User: The target is a bacterial dehydrogenase, possibly a single domain of it. What site does this 71-residue minibinder face?

Target sequence: MRFIAMVRANRASEAGEMPSEKLLTEMGNFNEELVRAGVMLAGEGLHPSRNGARIRYEGDKRTVIDGPFTETKELIAGFWLLQCASLEEAVEWLKRAPNPFEDGASEVEIRRVFEAEDFGEEFTPELREQEARQRAQMADKH

Starting binder: MSEAERRLNRAERLIAGRAVSDEEGLEILEGFLRRFGERFRANPNDKDAVRLRAKTVRRFIRLLARIKAAQ

A model of the two together, with the target as the first chain:
Amino acid sequence: MRFIAMVRANRASEAGEMPSEKLLTEMGNFNEELVRAGVMLAGEGLHPSRNGARIRYEGDKRTVIDGPFTETKELIAGFWLLQCASLEEAVEWLKRAPNPFEDGASEVEIRRVFEAEDFGEEFTPELREQEARQRAQMADKH
Amino acid sequence: MSEAERRLNRAERLIAGRAVSDEEGLEILEGFLRRFGERFRANPNDKDAVRLRAKTVRRFIRLLARIKAAQ
Repeated sequence: MRFIAMVRANRASEAGEMPSEKLLTEMGNFNEELVRAGVMLAGEGLHPSRNGARIRYEGDKRTVIDGPFTETKELIAGFWLLQCASLEEAVEWLKRAPNPFEDGASEVEIRRVFEAEDFGEEFTPELREQEARQRAQMADKH
Repeated sequence: MSEAERRLNRAERLIAGRAVSDEEGLEILEGFLRRFGERFRANPNDKDAVRLRAKTVRRFIRLLARIKAAQ
């Protein structure tokens, strides 16, 4: 099973304030633990929302909305993609993370990622084979 | 008890008794995590592999905490 763990943005991260050397070191050590255990598939920090965009889909229309975005509680500052056997395992790992924001409350949201088996009959054998080929091509290019 | 579980329990006793270094202990547990992960990927219904992986994860985390406490 795969899980995404999302770090909530806050005022400081949206203002572009950089993590301290201490936090970067502690996070690097935590990430190394995840890598050694075979749990970390990916992990990245994100730019503030002013450097992002949203695309609104309305029928055939596509509207681009440039950042920044005002609802900071809905924004993320970073993420991990995790290979775990359960949500409980993912939670146990993330409890070991340093506080992403040294001087304030922080939140990490963990959600289970869909696998091919989670889809119904509309995800046909042909579509499942296509996805499998795409994943193999992604692995070969890296 | 399976052979895989007997080997894991022996490794835990060596680690708990400090018969190996903490780094050697982490390397040993990494090997178990890799092996059980391969079993699970080969058969997602392998309940024994899932259970043994969960046990190994807890021991890995416990050893990491022991290392941190010694710093």

Model: A mostly helical patch, where the target's A37 and W93 offer nonpolar surface among the charged E33, R36, E88, E89, E92 and R96. Binder helix 2 meets target R36 through E23, L26 and E30, and target A37 through L33. Binder helix 3 contributes R53, V57, F60, I61 and L64.

All structures and outcomes here are computed, not measured. Each trial mutates the best design so far, the incumbent.

User: True or false: I15V, R53N and F60Y in the binder, written I15->V, R53->N and F60->Y, would together boost affinity.

Model: False; predicted affinity goes down, and the start remains the incumbent. Binder R53 originally forms a salt bridge with target E89, F60 rests against target A37 and W93, and binder I15 makes no lasting contact. The variant cannot be placed reliably, and this trial cannot separate the three mutations.

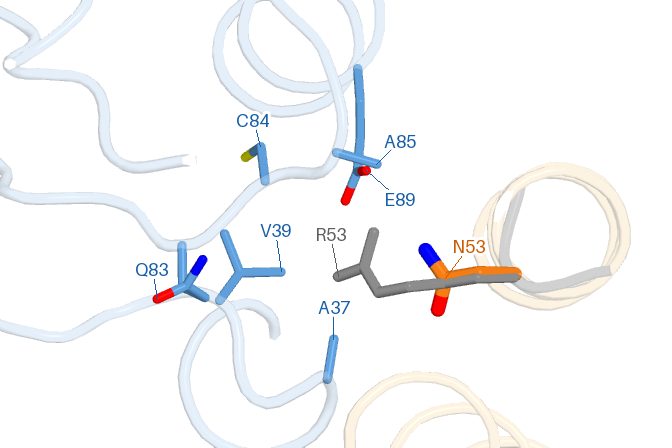
R53->N overlaid on the earlier pose near target A85 and E89, with the old side chain gray, the new one orange and target residues blue. In every panel, a dashed line is a polar contact in that particular model; only those that persist from model to model count as bonds in the text.

User: Quick sanity check on F60->E: gain, loss, or wash?

Model: A predicted loss, so it is dropped. The phenylalanine ring covers target A37 and W93, whereas the variant has no dependable pose. Burying a carboxylate there probably costs hydration with little in return.

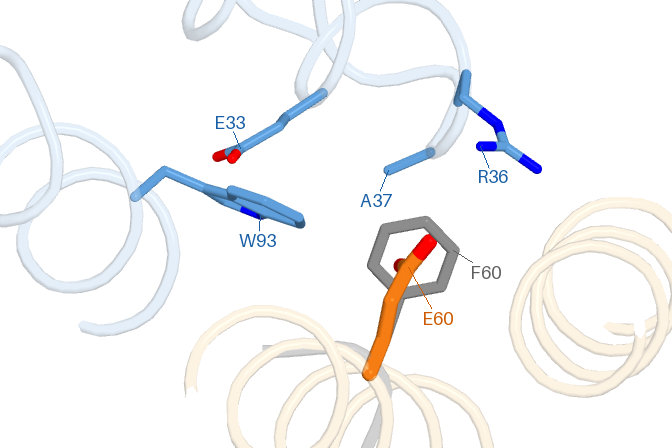
F60->E overlaid on the earlier pose near target A37 and W93.

User: Would E23->G, E30->D and F40->L make a stronger or a weaker candidate?

Model: Weaker, the prediction suggests, so none is kept. In the incumbent, E23 and E30 form salt bridges with target R36, while binder F40 grazes target M1. The variant's placement is uncertain. Removing one acid and shortening the other may loosen the hold on that arginine, though no mutation is isolated.

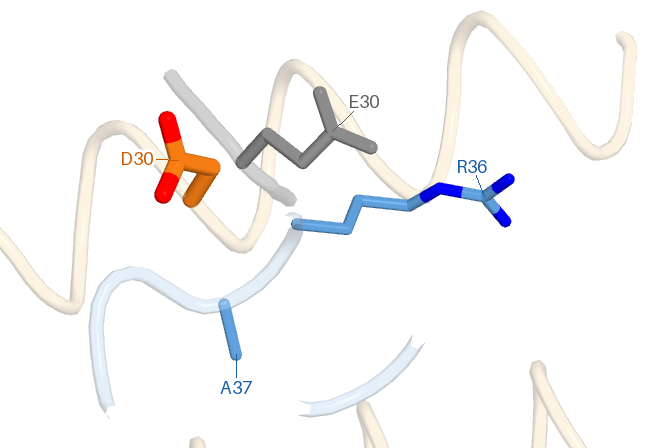
E30->D with target R36 and A37.

User: Is the variant with only F60->Y a stronger binder than the incumbent?

Model: Yes, it is predicted to be stronger and becomes the incumbent. Tyrosine lies against target A37 and W93 just as phenylalanine does, so the contacts don't explain the gain, though its hydroxyl may suit the polar surroundings. The first trial's loss now points toward I15->V, R53->N or both.

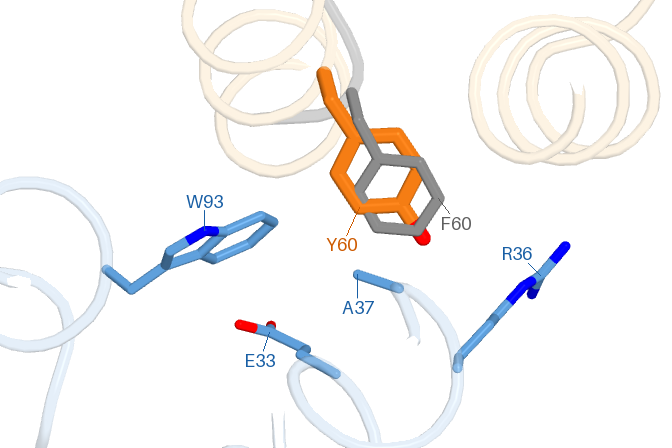
F60->Y with target E33, R36, A37 and W93.

User: Does R53->W compromise binding?

Model: Yes, predicted binding suffers badly, so the arginine stays. It lies along target A85 and E89 and pairs with the latter's charge. With tryptophan, no reliable arrangement emerges, plausibly because a rigid, neutral ring cannot replace a flexible cation.

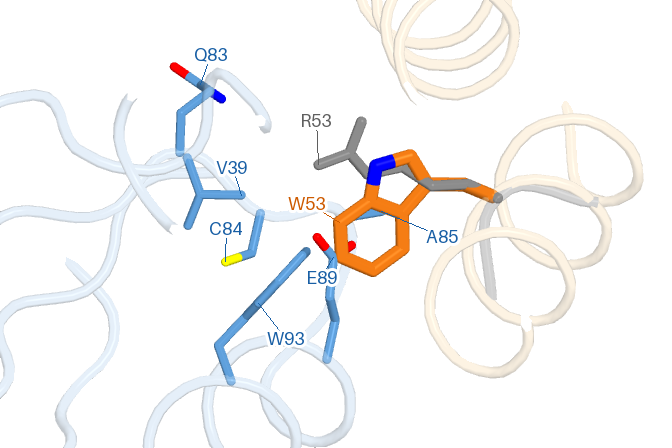
R53->W overlaid on the earlier pose near target A85, E89 and W93.

User: Predict the direction in which L26->E shifts affinity.

Model: Downward; computed affinity drops sharply, and the leucine is retained. It leans against target R36, while the glutamate variant has no trustworthy pose. An acid beside arginine looks attractive, but binder E23 and E30 already supply that charge. Another may crowd them while sacrificing nonpolar contact.

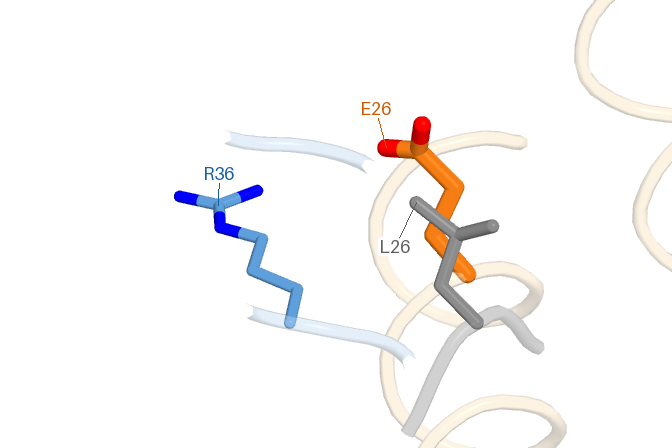
L26->E with target R36.

User: True or false: A54->L would boost affinity.

Model: True, predicted affinity goes up, and this is the new incumbent. Alanine has no consistent contact, but leucine reaches target E88 and E89, probably using the methylene groups of their side chains. Elsewhere, binder R58 gains a salt bridge with target E92 and binder L33 loses its packing against target A37, so the benefit may not be purely local.

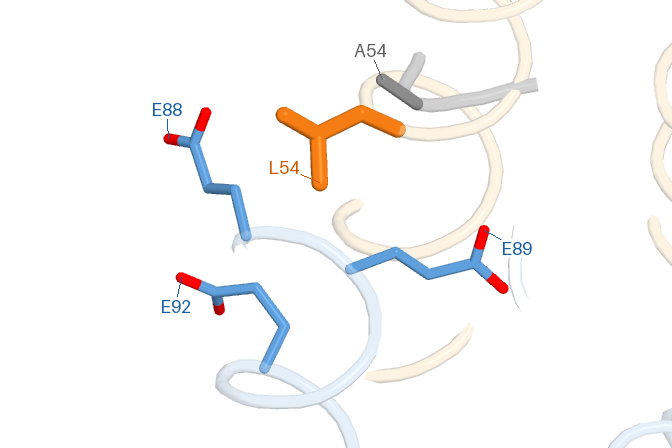
A54->L with target E88, E89 and E92.

User: Quick check on Y60->W: gain, loss, or wash?

Model: A loss in modelled affinity, so tyrosine stays. Tryptophan keeps target W93 but trades target A37 for E33 and R36. Binder L64 loses target R96, and binder K68 pairs with target E33 while approaching the like charge of R96. The larger ring seems to shift the interface unfavorably.

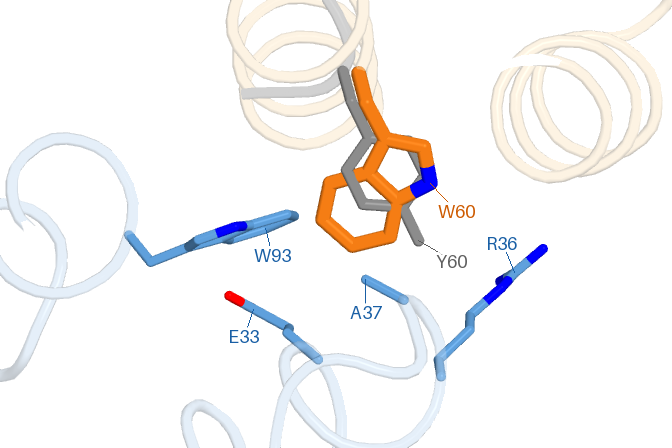
Y60->W with target E33, R36, A37 and W93.

User: Would L54->H make a stronger or a weaker candidate?

Model: Weaker, by the prediction, so leucine carries on. Histidine still meets target E88 and adds a hydrogen bond to target S86, but gives up contact with target E89. The polar bond apparently fails to repay the lost packing.

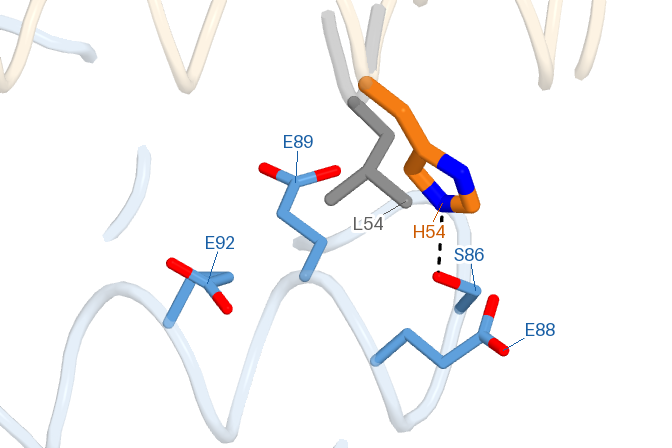
L54->H with target S86, E88 and E89.

User: Is the V57->I variant a stronger binder than the incumbent?

Model: No, it is predicted to be far weaker and is set aside. Both side chains sit against target E89 and W93, so the contacts leave the drop unexplained. The space may be too snug for even one more carbon.

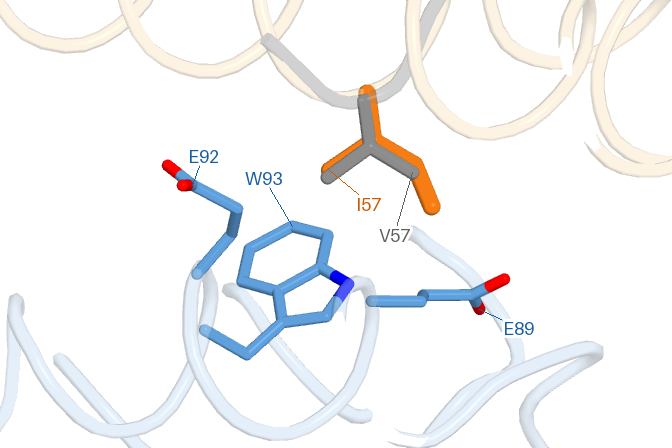
V57->I with target E89, E92 and W93.

User: Does Y60->D compromise binding?

Model: Yes, severely in the prediction, so the incumbent stands. Tyrosine covers target A37 and W93, and the aspartate variant cannot be positioned with confidence. Together with the glutamate result, this suggests that the patch favors a ring over an acid.

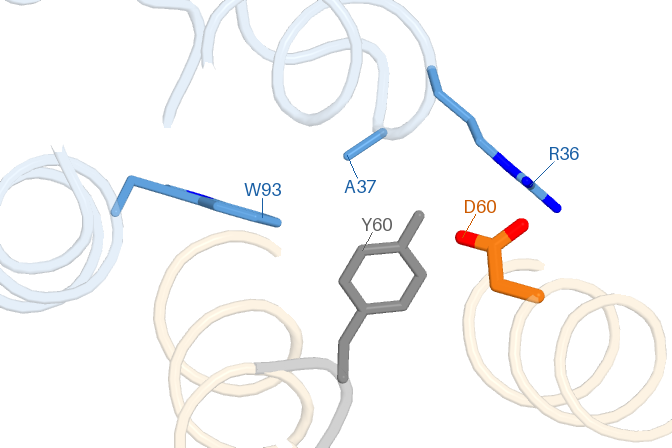
Y60->D overlaid on the earlier pose near target R36, A37 and W93.

User: Which way do E23->D, L26->F and R53->M together shift affinity?

Model: Steeply downward, as computed, and all are discarded. The incumbent's E23 and L26 engage target R36, and its R53 pairs with target E89. The variant has no settled pose. A shorter acid, a bulkier hydrophobe and a missing positive charge could each contribute.

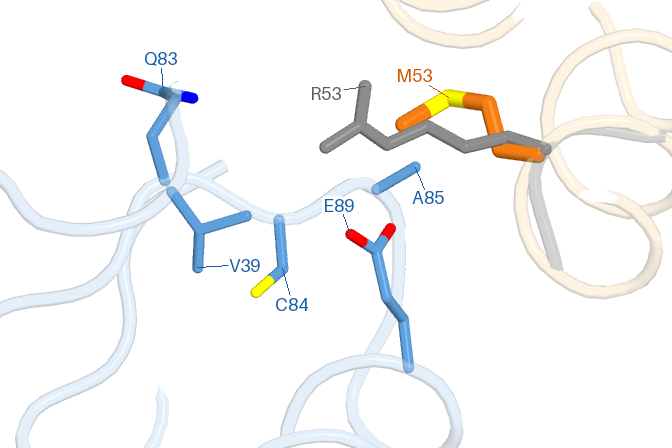
R53->M overlaid on the earlier pose near target A85 and E89.

User: True or false: E30->D, R58->K and A65->W would boost affinity.

Model: False; expected affinity falls a long way, so none carries forward. Binder E30 forms a salt bridge with target R36, whereas aspartate only skims target R36 and A37. At binder position 58, lysine still touches target E92 but lacks arginine's salt bridges to E88 and E92. Binder position 65 hardly reaches target R96 either way. Lost charge pairing is a plausible cause, but the blame cannot be divided.

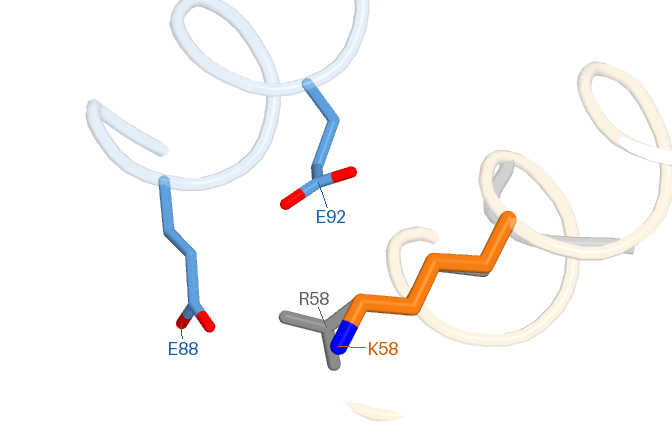
R58->K with target E88 and E92.

User: Sanity check on F40->V: gain, loss, or wash?

Model: A predicted gain, making this the incumbent. Phenylalanine now contacts target M1 and A85, and valine keeps only A85. Losing a contact does not itself explain an improvement, but a smaller side chain may fit this edge more comfortably.

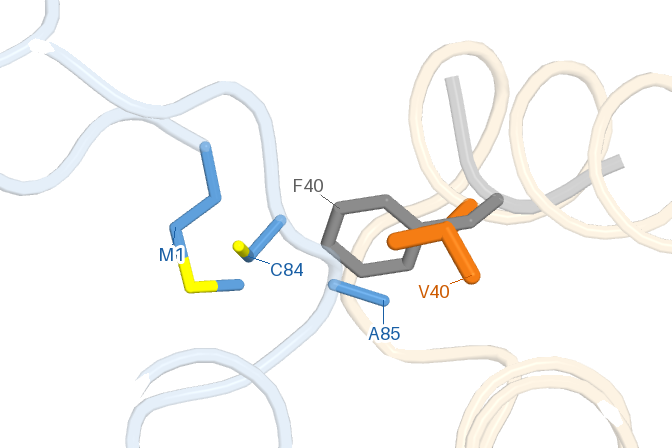
F40->V with target M1, C84 and A85.

User: Would R41->L make a stronger or a weaker candidate?

Model: Weaker, as modelled, so it is not adopted. Arginine and leucine both merely brush target Q83, and the contacts offer no explanation. A hydrophobic residue may be ill suited to a position that is probably exposed.

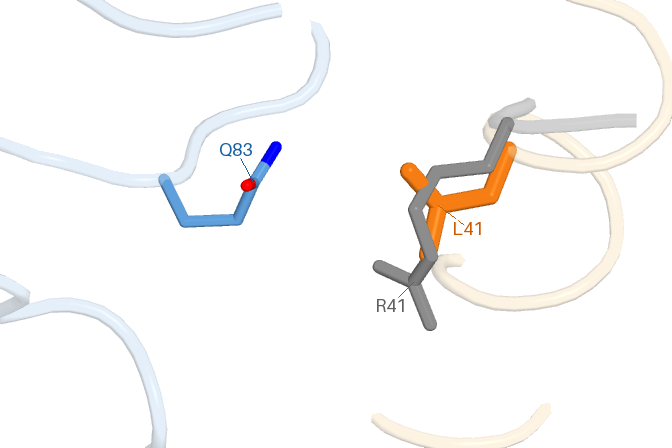
R41->L with target Q83.

User: Is the variant with R35->E, R41->E and R59->I a stronger binder than the incumbent?

Model: Yes, stronger by prediction, and all three carry forward. Binder positions 35 and 59 have no persistent target contact before or after, and position 41 still just brushes target Q83. Binder R58 even loses its salt bridge to target E88. The contacts don't account for the gain, and no single mutation earns the credit. A changed charge balance within the binder might steady its helices.

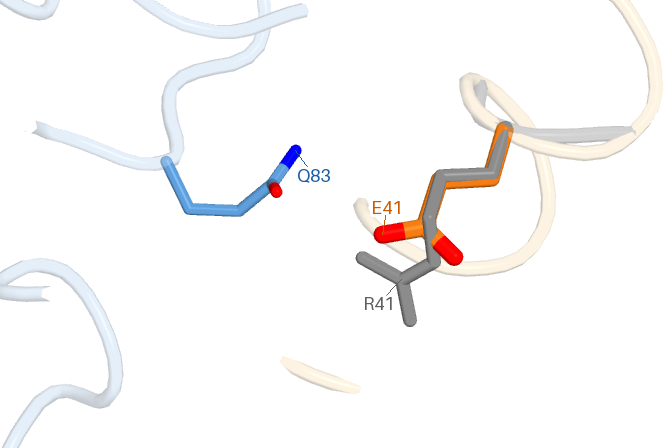
R41->E with target Q83.

User: Does V57->Y compromise binding?

Model: Yes, modelled binding is much weaker, so valine stays. Tyrosine keeps target W93 but moves from target E89 to E92, hydrogen bonding to that residue's backbone. Binder R58 loses its salt bridge to target E92, binder I61 its packing there, and binder L64 its contact with target R96. As with isoleucine, extra bulk seems the problem, here perhaps displacing the helix.

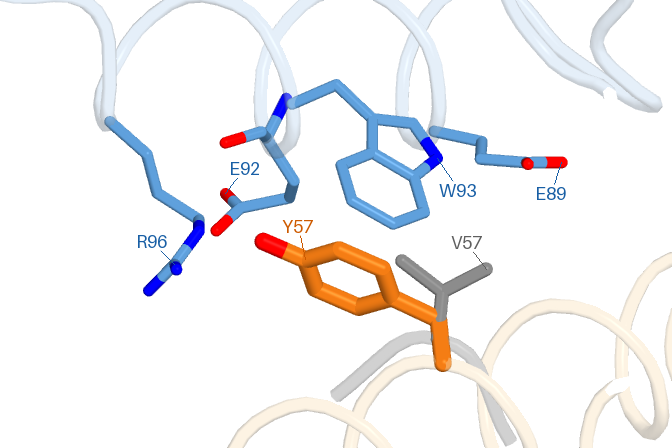
V57->Y with target E89, E92, W93 and R96.

User: Predict the direction in which E23->Q, L33->V and R58->M shift affinity.

Model: Downward; affinity is expected to drop greatly, and the incumbent holds. At binder position 23, the salt bridge to target R36 becomes a hydrogen bond, and at 58, the bridge to target E92 becomes simple packing. Binder position 33 stays marginal to target A37. Binder R53 gains a hydrogen bond to the backbone of target Q83, while binder I61 loses target W93. Neutralizing the charge pairs may be the cost, though neither change is tested alone.

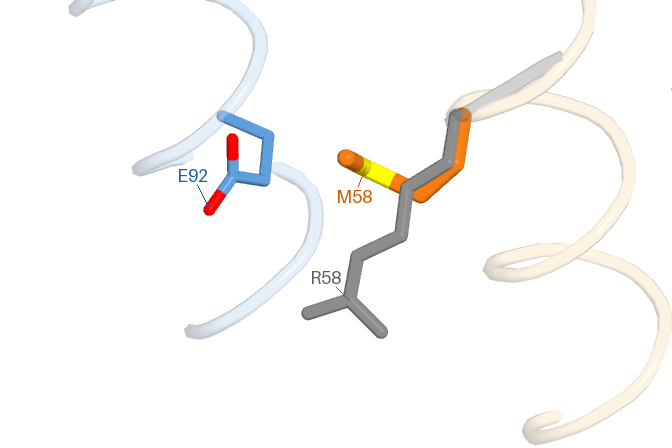
R58->M with target E92.

User: True or false: R53->N alone would boost affinity.

Model: False; predicted affinity plunges, and arginine is kept. It spans target A85 and E89, forming a salt bridge with the glutamate, while the variant has no credible pose. Asparagine is short and neutral. Since bulky tryptophan also fares badly, positive charge on a long, flexible side chain is probably what matters.

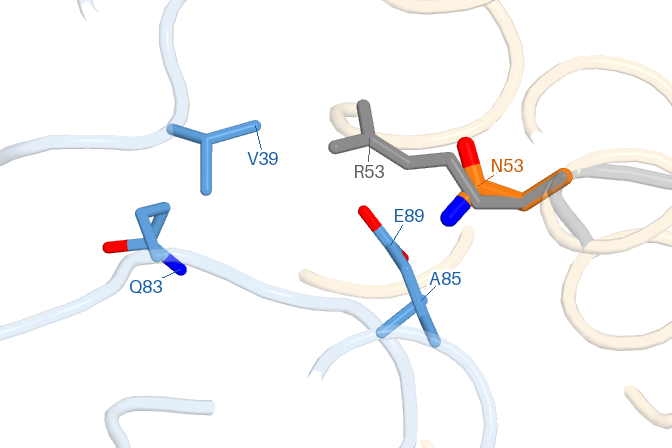
R53->N overlaid on the earlier pose near target Q83, A85 and E89.

User: Which design comes out best overall?

Model: The one carrying R35->E, F40->V, R41->E, A54->L, R59->I and F60->Y. It is predicted to bind far better than the start, with a confidently modelled interface.

Final binder: MSEAERRLNRAERLIAGRAVSDEEGLEILEGFLREFGERVEANPNDKDAVRLRLKTVRIYIRLLARIKAAQ

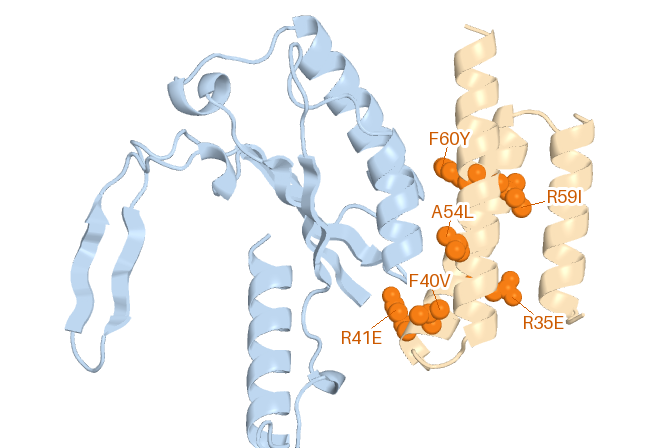
The whole final complex, with the target pale blue, the binder pale orange and side chains that differ from the start as orange spheres.

User: What does this target want from a binder?

Model: The predictions favor a closely fitted nonpolar center flanked by charge pairs. In the center, binder Y60 covers target A37 and W93, outperforming phenylalanine and tryptophan, and compact V57 fits against target E89 and W93. Binder I61 and L64 extend that surface toward target R96, though neither is varied.

On one flank, binder E23 and E30 pair with target R36, with binder L26 providing nonpolar support. On the other, binder R53 and R58 pair with target E89 and E92. The evidence for positions 23, 30 and 58 comes only from combined mutations. Nearby, the predictions prefer leucine at binder position 54, against target E88 and E89, and valine at 40, against target A85.

They disfavor acids at binder positions 26 and 60, added bulk at 57, histidine at 54, leucine at 41, and shortening or neutralizing the residues that form the salt bridges.